Sequence changes in a minibinder against a DUF559 domain-containing protein

The target is a DUF559 domain-containing protein from an unclassified Actinobaculum.

Target sequence: MGRWASDAEQAVVTISSIMRQLIGTEPRQGHRVDGTLVRDDLQLKALLADILDGMGAKAGTIRARRRINLSSALCGSTGVSRLWWLLQLFGFPAPELQYPILTDTGLYFADFAWPEWRRIIELDRFDELEPSLTGDDVAEPLTRINSLRHQGWEVLHIRPQDLANHTRLVRRLQQFFPARAGVIPRLSRALL

Starting binder sequence: MTLAEKYKAAFRLLMRFLFGDDDDEDFWEDGVEDFVAAIRRRLGETATDEEIDRILDRILAIGR

Computed backbone of the complex, before any changes:
Amino acid sequence: MGRWASDAEQAVVTISSIMRQLIGTEPRQGHRVDGTLVRDDLQLKALLADILDGMGAKAGTIRARRRINLSSALCGSTGVSRLWWLLQLFGFPAPELQYPILTDTGLYFADFAWPEWRRIIELDRFDELEPSLTGDDVAEPLTRINSLRHQGWEVLHIRPQDLANHTRLVRRLQQFFPARAGVIPRLSRALL
Amino acid sequence: MTLAEKYKAAFRLLMRFLFGDDDDEDFWEDGVEDFVAAIRRRLGETATDEEIDRILDRILAIGR
Repeated sequence: MGRWASDAEQAVVTISSIMRQLIGTEPRQGHRVDGTLVRDDLQLKALLADILDGMGAKAGTIRARRRINLSSALCGSTGVSRLWWLLQLFGFPAPELQYPILTDTGLYFADFAWPEWRRIIELDRFDELEPSLTGDDVAEPLTRINSLRHQGWEVLHIRPQDLANHTRLVRRLQQFFPARAGVIPRLSRALL
Repeated sequence: MTLAEKYKAAFRLLMRFLFGDDDDEDFWEDGVEDFVAAIRRRLGETATDEEIDRILDRILAIGR
């Protein structure tokens, strides 16, 4: 996967971290369920694109626009940003980020959701011991998992160390989606 | 650093990673005023200068 994959990955992860600081890390519950957080992320991306348009011709503008689109303030940690990058790099279906799910035990925000197939992916917070961007209750991980599954979600937990072996990760991700999703992972060299 | 200097430094950091180019030229200045205006509008309506200063410090720390 070489140095070029590492450089692009680091750029996208860093950009996402900067964007997260610019829109804030503690969205209010009403804003999160009314689409305001998603709107804020899209508005920030549009602002950056408009600034690029105003700069005149420069080598690398296509790369810069691509990196805006590959980044999101909704990535709650560097691990989430890395996984989001890999999902896009290998052509997986686009998820919803920070997706709200109301359960008996609380309102939870999934790192990645595909509501069409009732699939979510969570970065395993037990290994990192860091709170999520959304301010979910981090002290009750088994309650969160059980509540999400009780609502009919299939949940895949990814640890940050699982991101290092791309071949194994891609295989796990492909098997996680239902066959009807037609997922055929392919490395997109244009994103590098 | 002044707040204005922090805004400029944060913008340059962001552009560096967007373009992937370490060779900075003064043409970045063309976008800085638009960046500052948009961020102040967004953050300043609900954030104090002290809060903005802390946000910019966190951004600059990302680049270290």

All structures and effects described here are computational predictions, evaluated at the binding interface rather than measured.

Round 1 introduces R42N/R58H, and predicted binding goes down. In binder helix 2, R42 rests against target I23 and D40, whereas the shorter, neutral asparagine only grazes that patch. In helix 3, H58 preserves the arginine's packing and hydrogen bond with target Q21. Lost reach at position 42 is therefore a plausible cause. The parent sequence is kept.

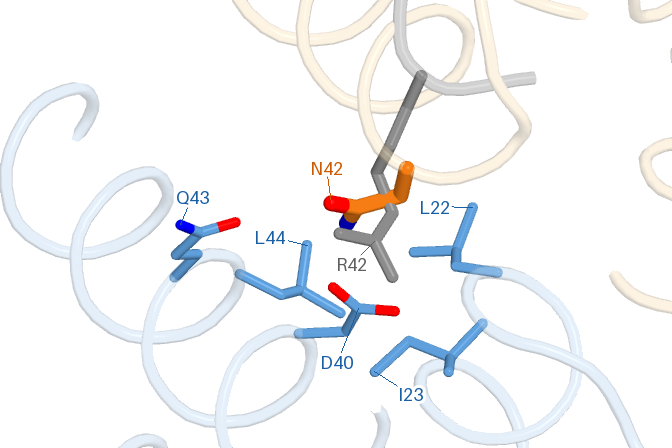
R42N near target L22, I23, D40, Q43 and L44, with the old side chain gray, the new one orange and target residues blue. These views use one predicted model apiece and draw its polar contacts as dashes; the text counts only contacts that most of the models share.

For the binder carrying G31A/R42K/I59L in round 2, predicted association is disfavored relative to the parent sequence, which stays. K42 forms a salt bridge with target D40, but gives up target I23 and approaches the like charge of target R39. A31 in helix 2 remains as marginal as the glycine, and L59 in helix 3 keeps the isoleucine's contacts with target I18, Q21 and L22. No single change stands out as responsible.

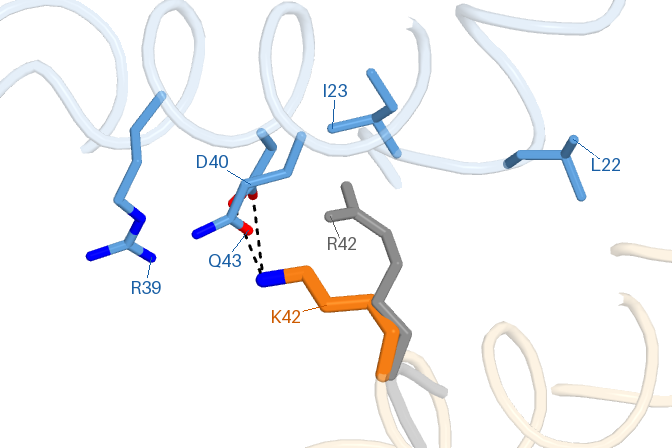
R42K with target L22, I23, R39, D40 and Q43.

In round 3, the prediction places F27V/I59V about level with the parent sequence. V27 in helix 2 meets target K58, as the phenylalanine does, and adds target M55. V59 still reaches target I18, Q21 and L22. Smaller hydrophobic residues seem adequate here, but neither is carried forward.

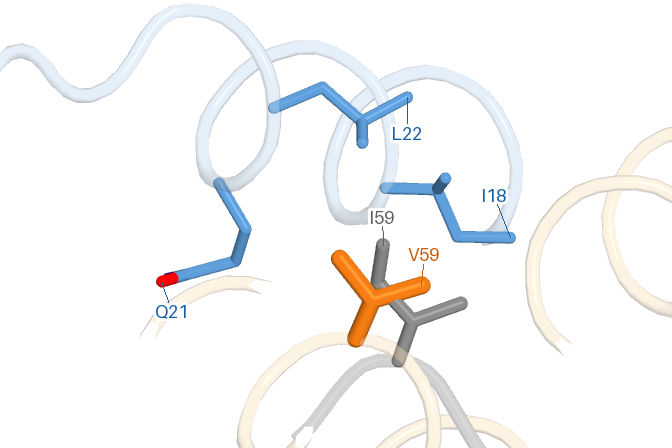
I59V with target I18, Q21 and L22.

Round 4 tests F27Y/R42K, with essentially no predicted change in affinity, and the parent sequence stands. Y27 lies against target K58 just as F27 does. K42 again pairs with target D40 while sitting near target R39, so attraction and repulsion may offset each other. This hints that lysine alone does not explain the loss in round 2.

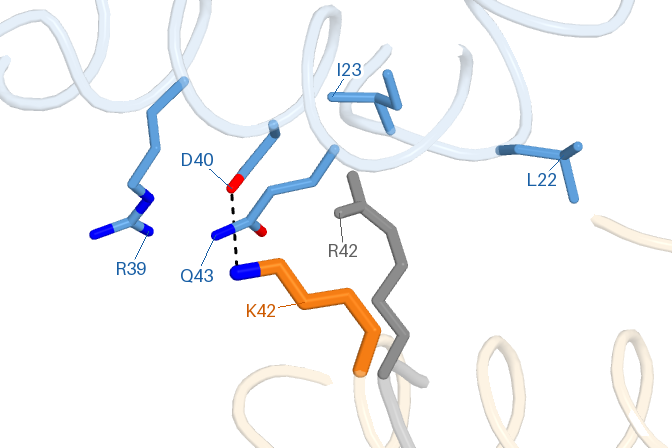
R42K beside target L22, I23, R39, D40 and Q43.

Round 5 examines F11L/I55L/R58G, which greatly diminishes predicted binding and is discarded. In helix 1, F11 covers target I51 and M55, while leucine only brushes I51. In helix 3, L55 maintains contact with target Q21, but G58 loses both the packing and the hydrogen bond there. Reduced hydrophobic cover and a helix-destabilizing glycine could both contribute.

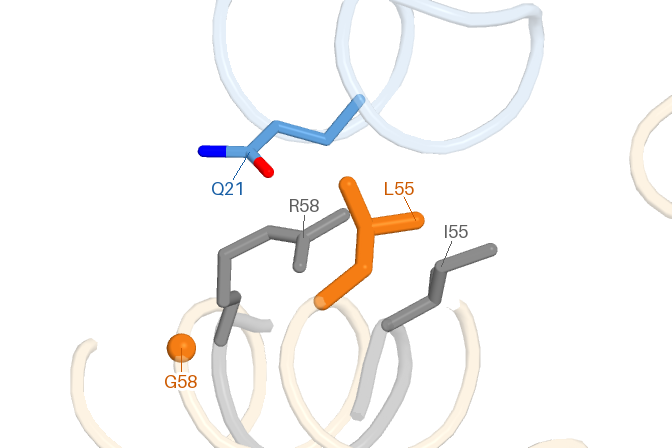
I55L and R58G with target Q21.

The verdict on R42Y/I55Y/I62N in round 6 is sharply reduced predicted binding, so it is not retained. Y42 adds contact with target L22 and L44 and hydrogen-bonds to the L44 backbone. Y55 leaves target Q21 for L22, bonding to its backbone. In helix 3, N62 replaces an isoleucine lying on target S17 and I18, and bonds to target S17 and Q21. Meanwhile, binder R58 and I59 lose target Q21. The new hydrogen bonds may not repay this disruption or the cost of placing an amide against target I18.

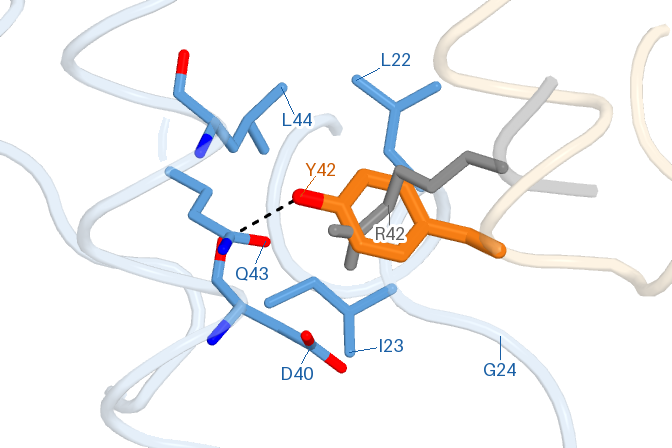
R42Y with target L22, I23, G24, D40, Q43 and L44.

With L14N/G31L in round 7, predicted binding falls steeply, and the parent sequence remains. The variant has no reliably modelled placement, so its contacts are unknown. In the parent, L14 of helix 1 nestles among target I15, I18 and L48, a nonpolar setting ill suited to asparagine. G31 lies at the edge of target I51 and M55, where leucine might crowd the interface.

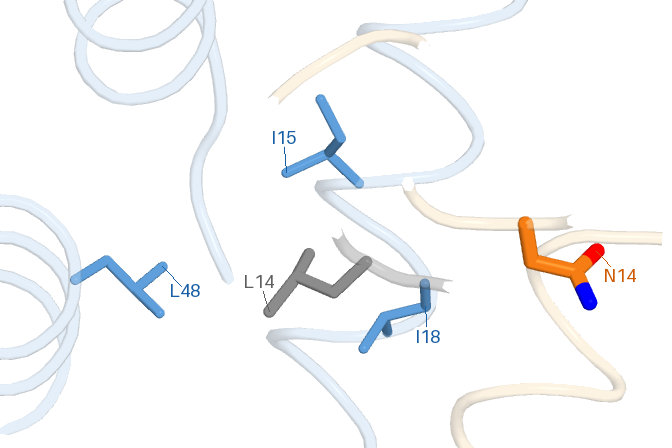
L14N, laid onto the earlier design's pose, with target I15, I18 and L48.

For the binder carrying F17S/F19Y/D23P in round 8, predicted association is favored over the parent sequence. At the end of helix 1, S17 keeps the phenylalanine's contacts with target A11, T14 and I15 and its backbone hydrogen bond to target R67. Y19 retains target L52, G60 and A64, trading M55 and K58 for T61. P23 makes no steady contact, though it may stiffen its loop. The contacts do not clearly explain the gain, and all three changes enter the parent sequence.

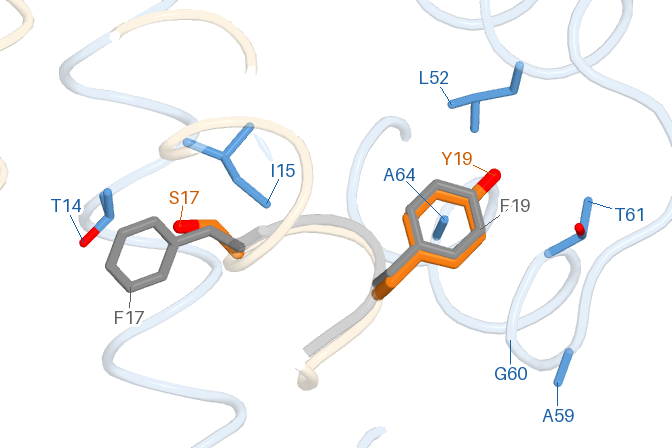
F19Y and F17S with target T14, I15, L52, A59, G60, T61 and A64.

In round 9, the prediction places D21Y/D34F above the parent sequence. In the loop after helix 1, D21 has no steady partner, whereas Y21 lies against target K58 and A59 and hydrogen-bonds to the A59 backbone. In helix 2, D34 meets only target I51, while F34 spans target L22, L44, L47, L48 and I51. Exchanging a charge for an aromatic ring plausibly suits this hydrophobic patch. Binder D24 also gains a salt bridge with target K58, and binder Y19 regains target M55 and K58. Both changes are carried forward, and their shares of the gain are unresolved.

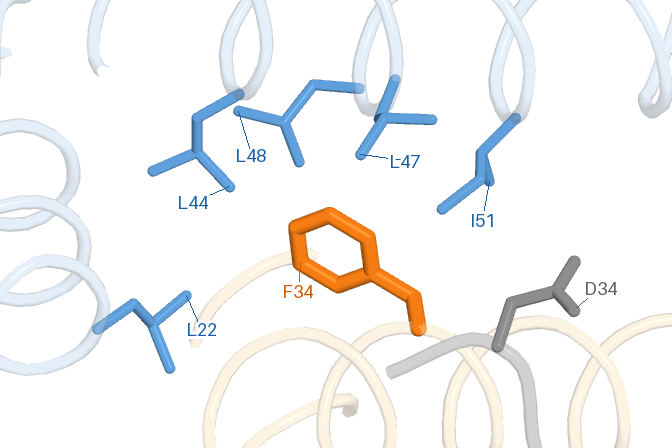
D34F, with the old binder laid onto the new pose, beside target L22, L44, L47, L48 and I51.

Round 10 tests Y19F/Y21D/F34S, with a predicted loss of affinity, and the parent sequence is kept. F19 preserves most of the tyrosine's contacts, losing target M55 but bonding through its backbone to target R63. D21 abandons target K58 and A59, and S34 retains only target I51. Removing the rings at 21 and 34 is the likeliest explanation.

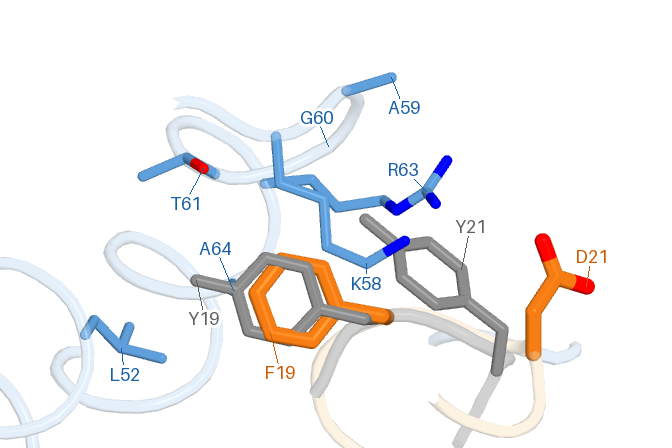
Y19F and Y21D with target L52, K58, A59, G60, T61, R63 and A64.

Round 11 examines L14F/R41D/R42I, which diminishes predicted binding and is set aside. F14 exchanges target I18 for I15, L48, I51 and L52, and D41 in helix 2 brings a charge against target L47, which the arginine only skims. The parent's R42 now lies along target L22, I23 and G24 and hydrogen-bonds to the target Q21 backbone. I42 cannot form that bond and instead meets target L22, L44 and L47. The added hydrophobic contacts apparently fail to compensate.

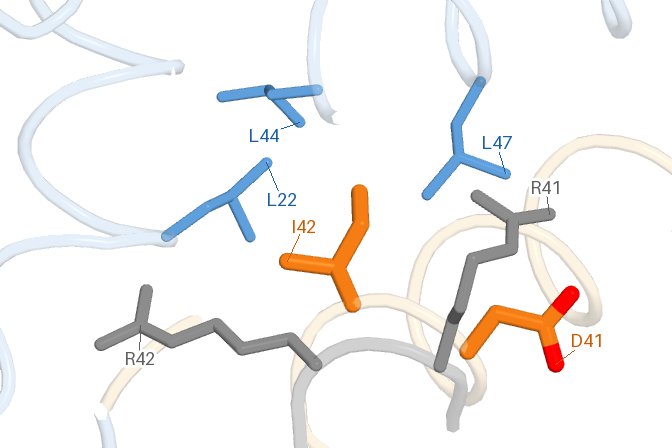
R42I and R41D, with the old binder laid onto the new pose, beside target L22, L44 and L47.

The verdict on D24Y/R41E in round 12 is reduced predicted binding, leaving the parent sequence in place. Y24 forfeits the loop's salt bridge with target K58 and finds no steady partner, while binder Y21 also loses that lysine. E41 loses only a faint contact with target L47. The weakened hold on target K58 may be the main cost, although an acid at 41 is shared with round 11.

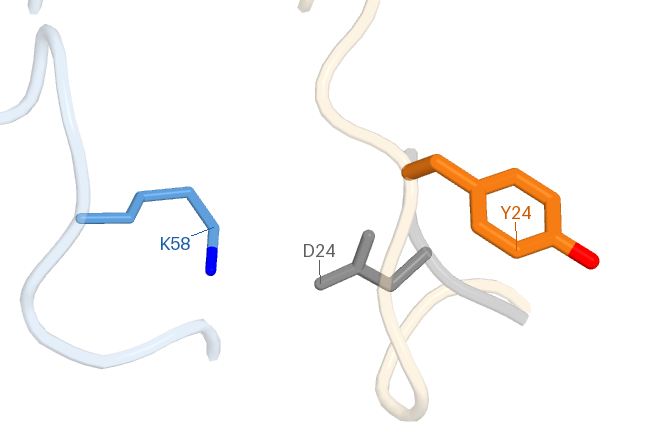
D24Y with target K58.

With Y19F/F34P in round 13, predicted binding goes down, and neither change is adopted. F19 loses target M55 and K58 while gaining a backbone hydrogen bond to target R63. P34 touches only target I51 and may distort helix 2. Binder Y21 and D24 also lose target K58. As in round 10, the loss is consistent with a need for F34, but Y19F accompanies both tests.

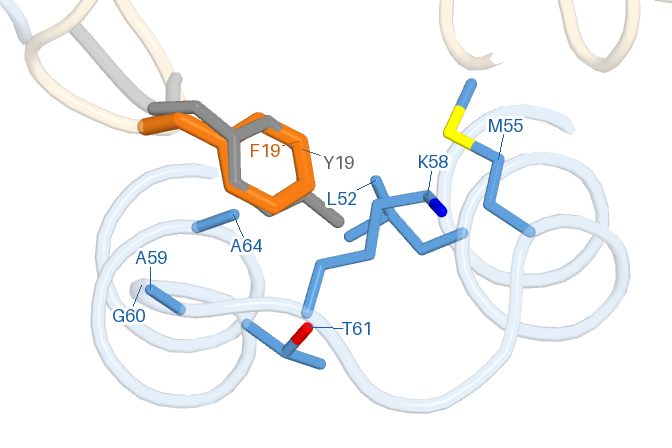
Y19F with target L52, M55, K58, A59, G60, T61 and A64.

For the binder carrying F27I/A38W/R58T in round 14, predicted association is disfavored relative to the parent sequence, which is retained. I27 loses the phenylalanine's contacts with target G54 and M55, while T58 still meets target Q21. In helix 2, W38 extends beyond the alanine's contact with target L22 to L44 and L47. Binder F34 already covers these leucines in the parent, so the extra bulk may add little or cause crowding.

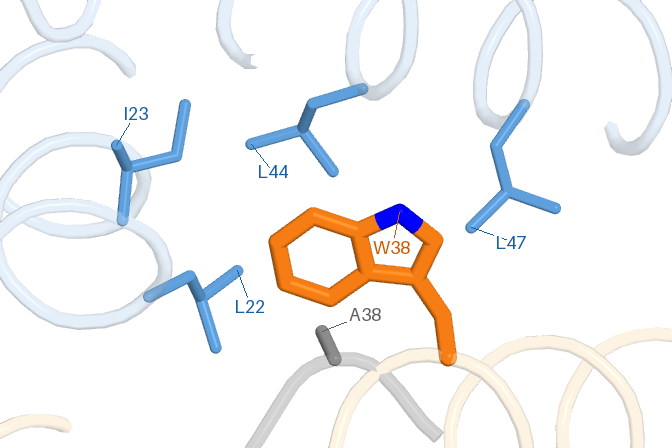
A38W with target L22, I23, L44 and L47.

In round 15, the prediction places L14E/F35I/R42H far below the parent sequence, and it is discarded. No dependable pose emerges. In the parent, L14 contacts target I18, F35 in helix 2 covers target I18 and L22, and R42 bonds to the target Q21 backbone. As in round 7, a polar residue at 14 is a plausible culprit, though the other changes may contribute.

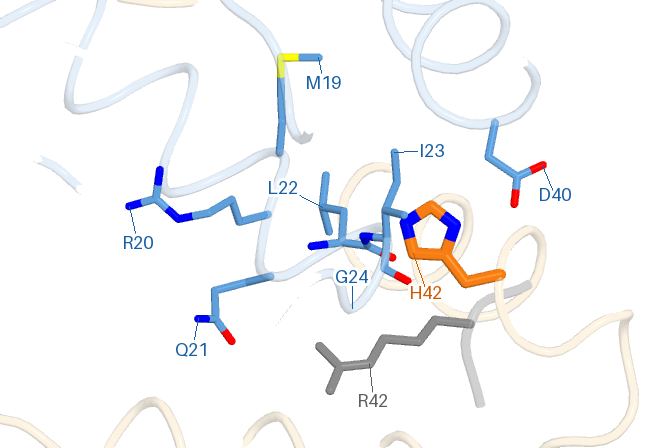
R42H, laid onto the earlier design's pose, with target M19, R20, Q21, L22, I23, G24 and D40.

The best design overall comes from round 9 and carries F17S/F19Y/D21Y/D23P/D34F. It has a confidently modelled interface and is predicted to bind better than the starting binder.

Final binder sequence: MTLAEKYKAAFRLLMRSLYGYDPDEDFWEDGVEFFVAAIRRRLGETATDEEIDRILDRILAIGR

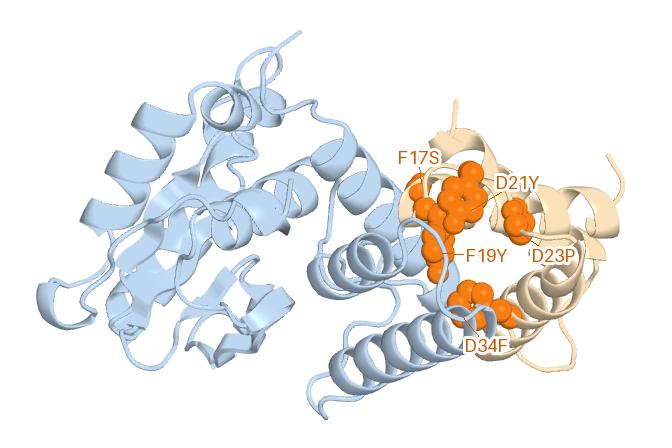
The whole final complex, with the target pale blue, the binder pale orange and side chains that differ from the start as orange spheres.

The predictions favor a binder that covers the target's hydrophobic helical surface and engages the neighboring loop. On the binder, this means an aromatic residue at 34 against target L22, L44, L47, L48 and I51, with nonpolar L14, F35 and I62 around target I18. Binder L18 covers target I15, A64 and I68, and Y19 reaches from target L52 to A64. At the target loop, the favored arrangement pairs binder Y21 with target K58 and A59, and an acid at binder position 24 with target K58. A long, basic residue at 42 appears to suit the region around target I23, while serine suffices at 17.

The predictions disfavor variants with polar residues at binder positions 14 or 62, serine or proline at 34, glycine at 58, or acids at 41. Extra contacts from bulky residues at 14, 38 or 42 do not bring a predicted gain. Because every round combines changes, these preferences remain inferences about individual positions.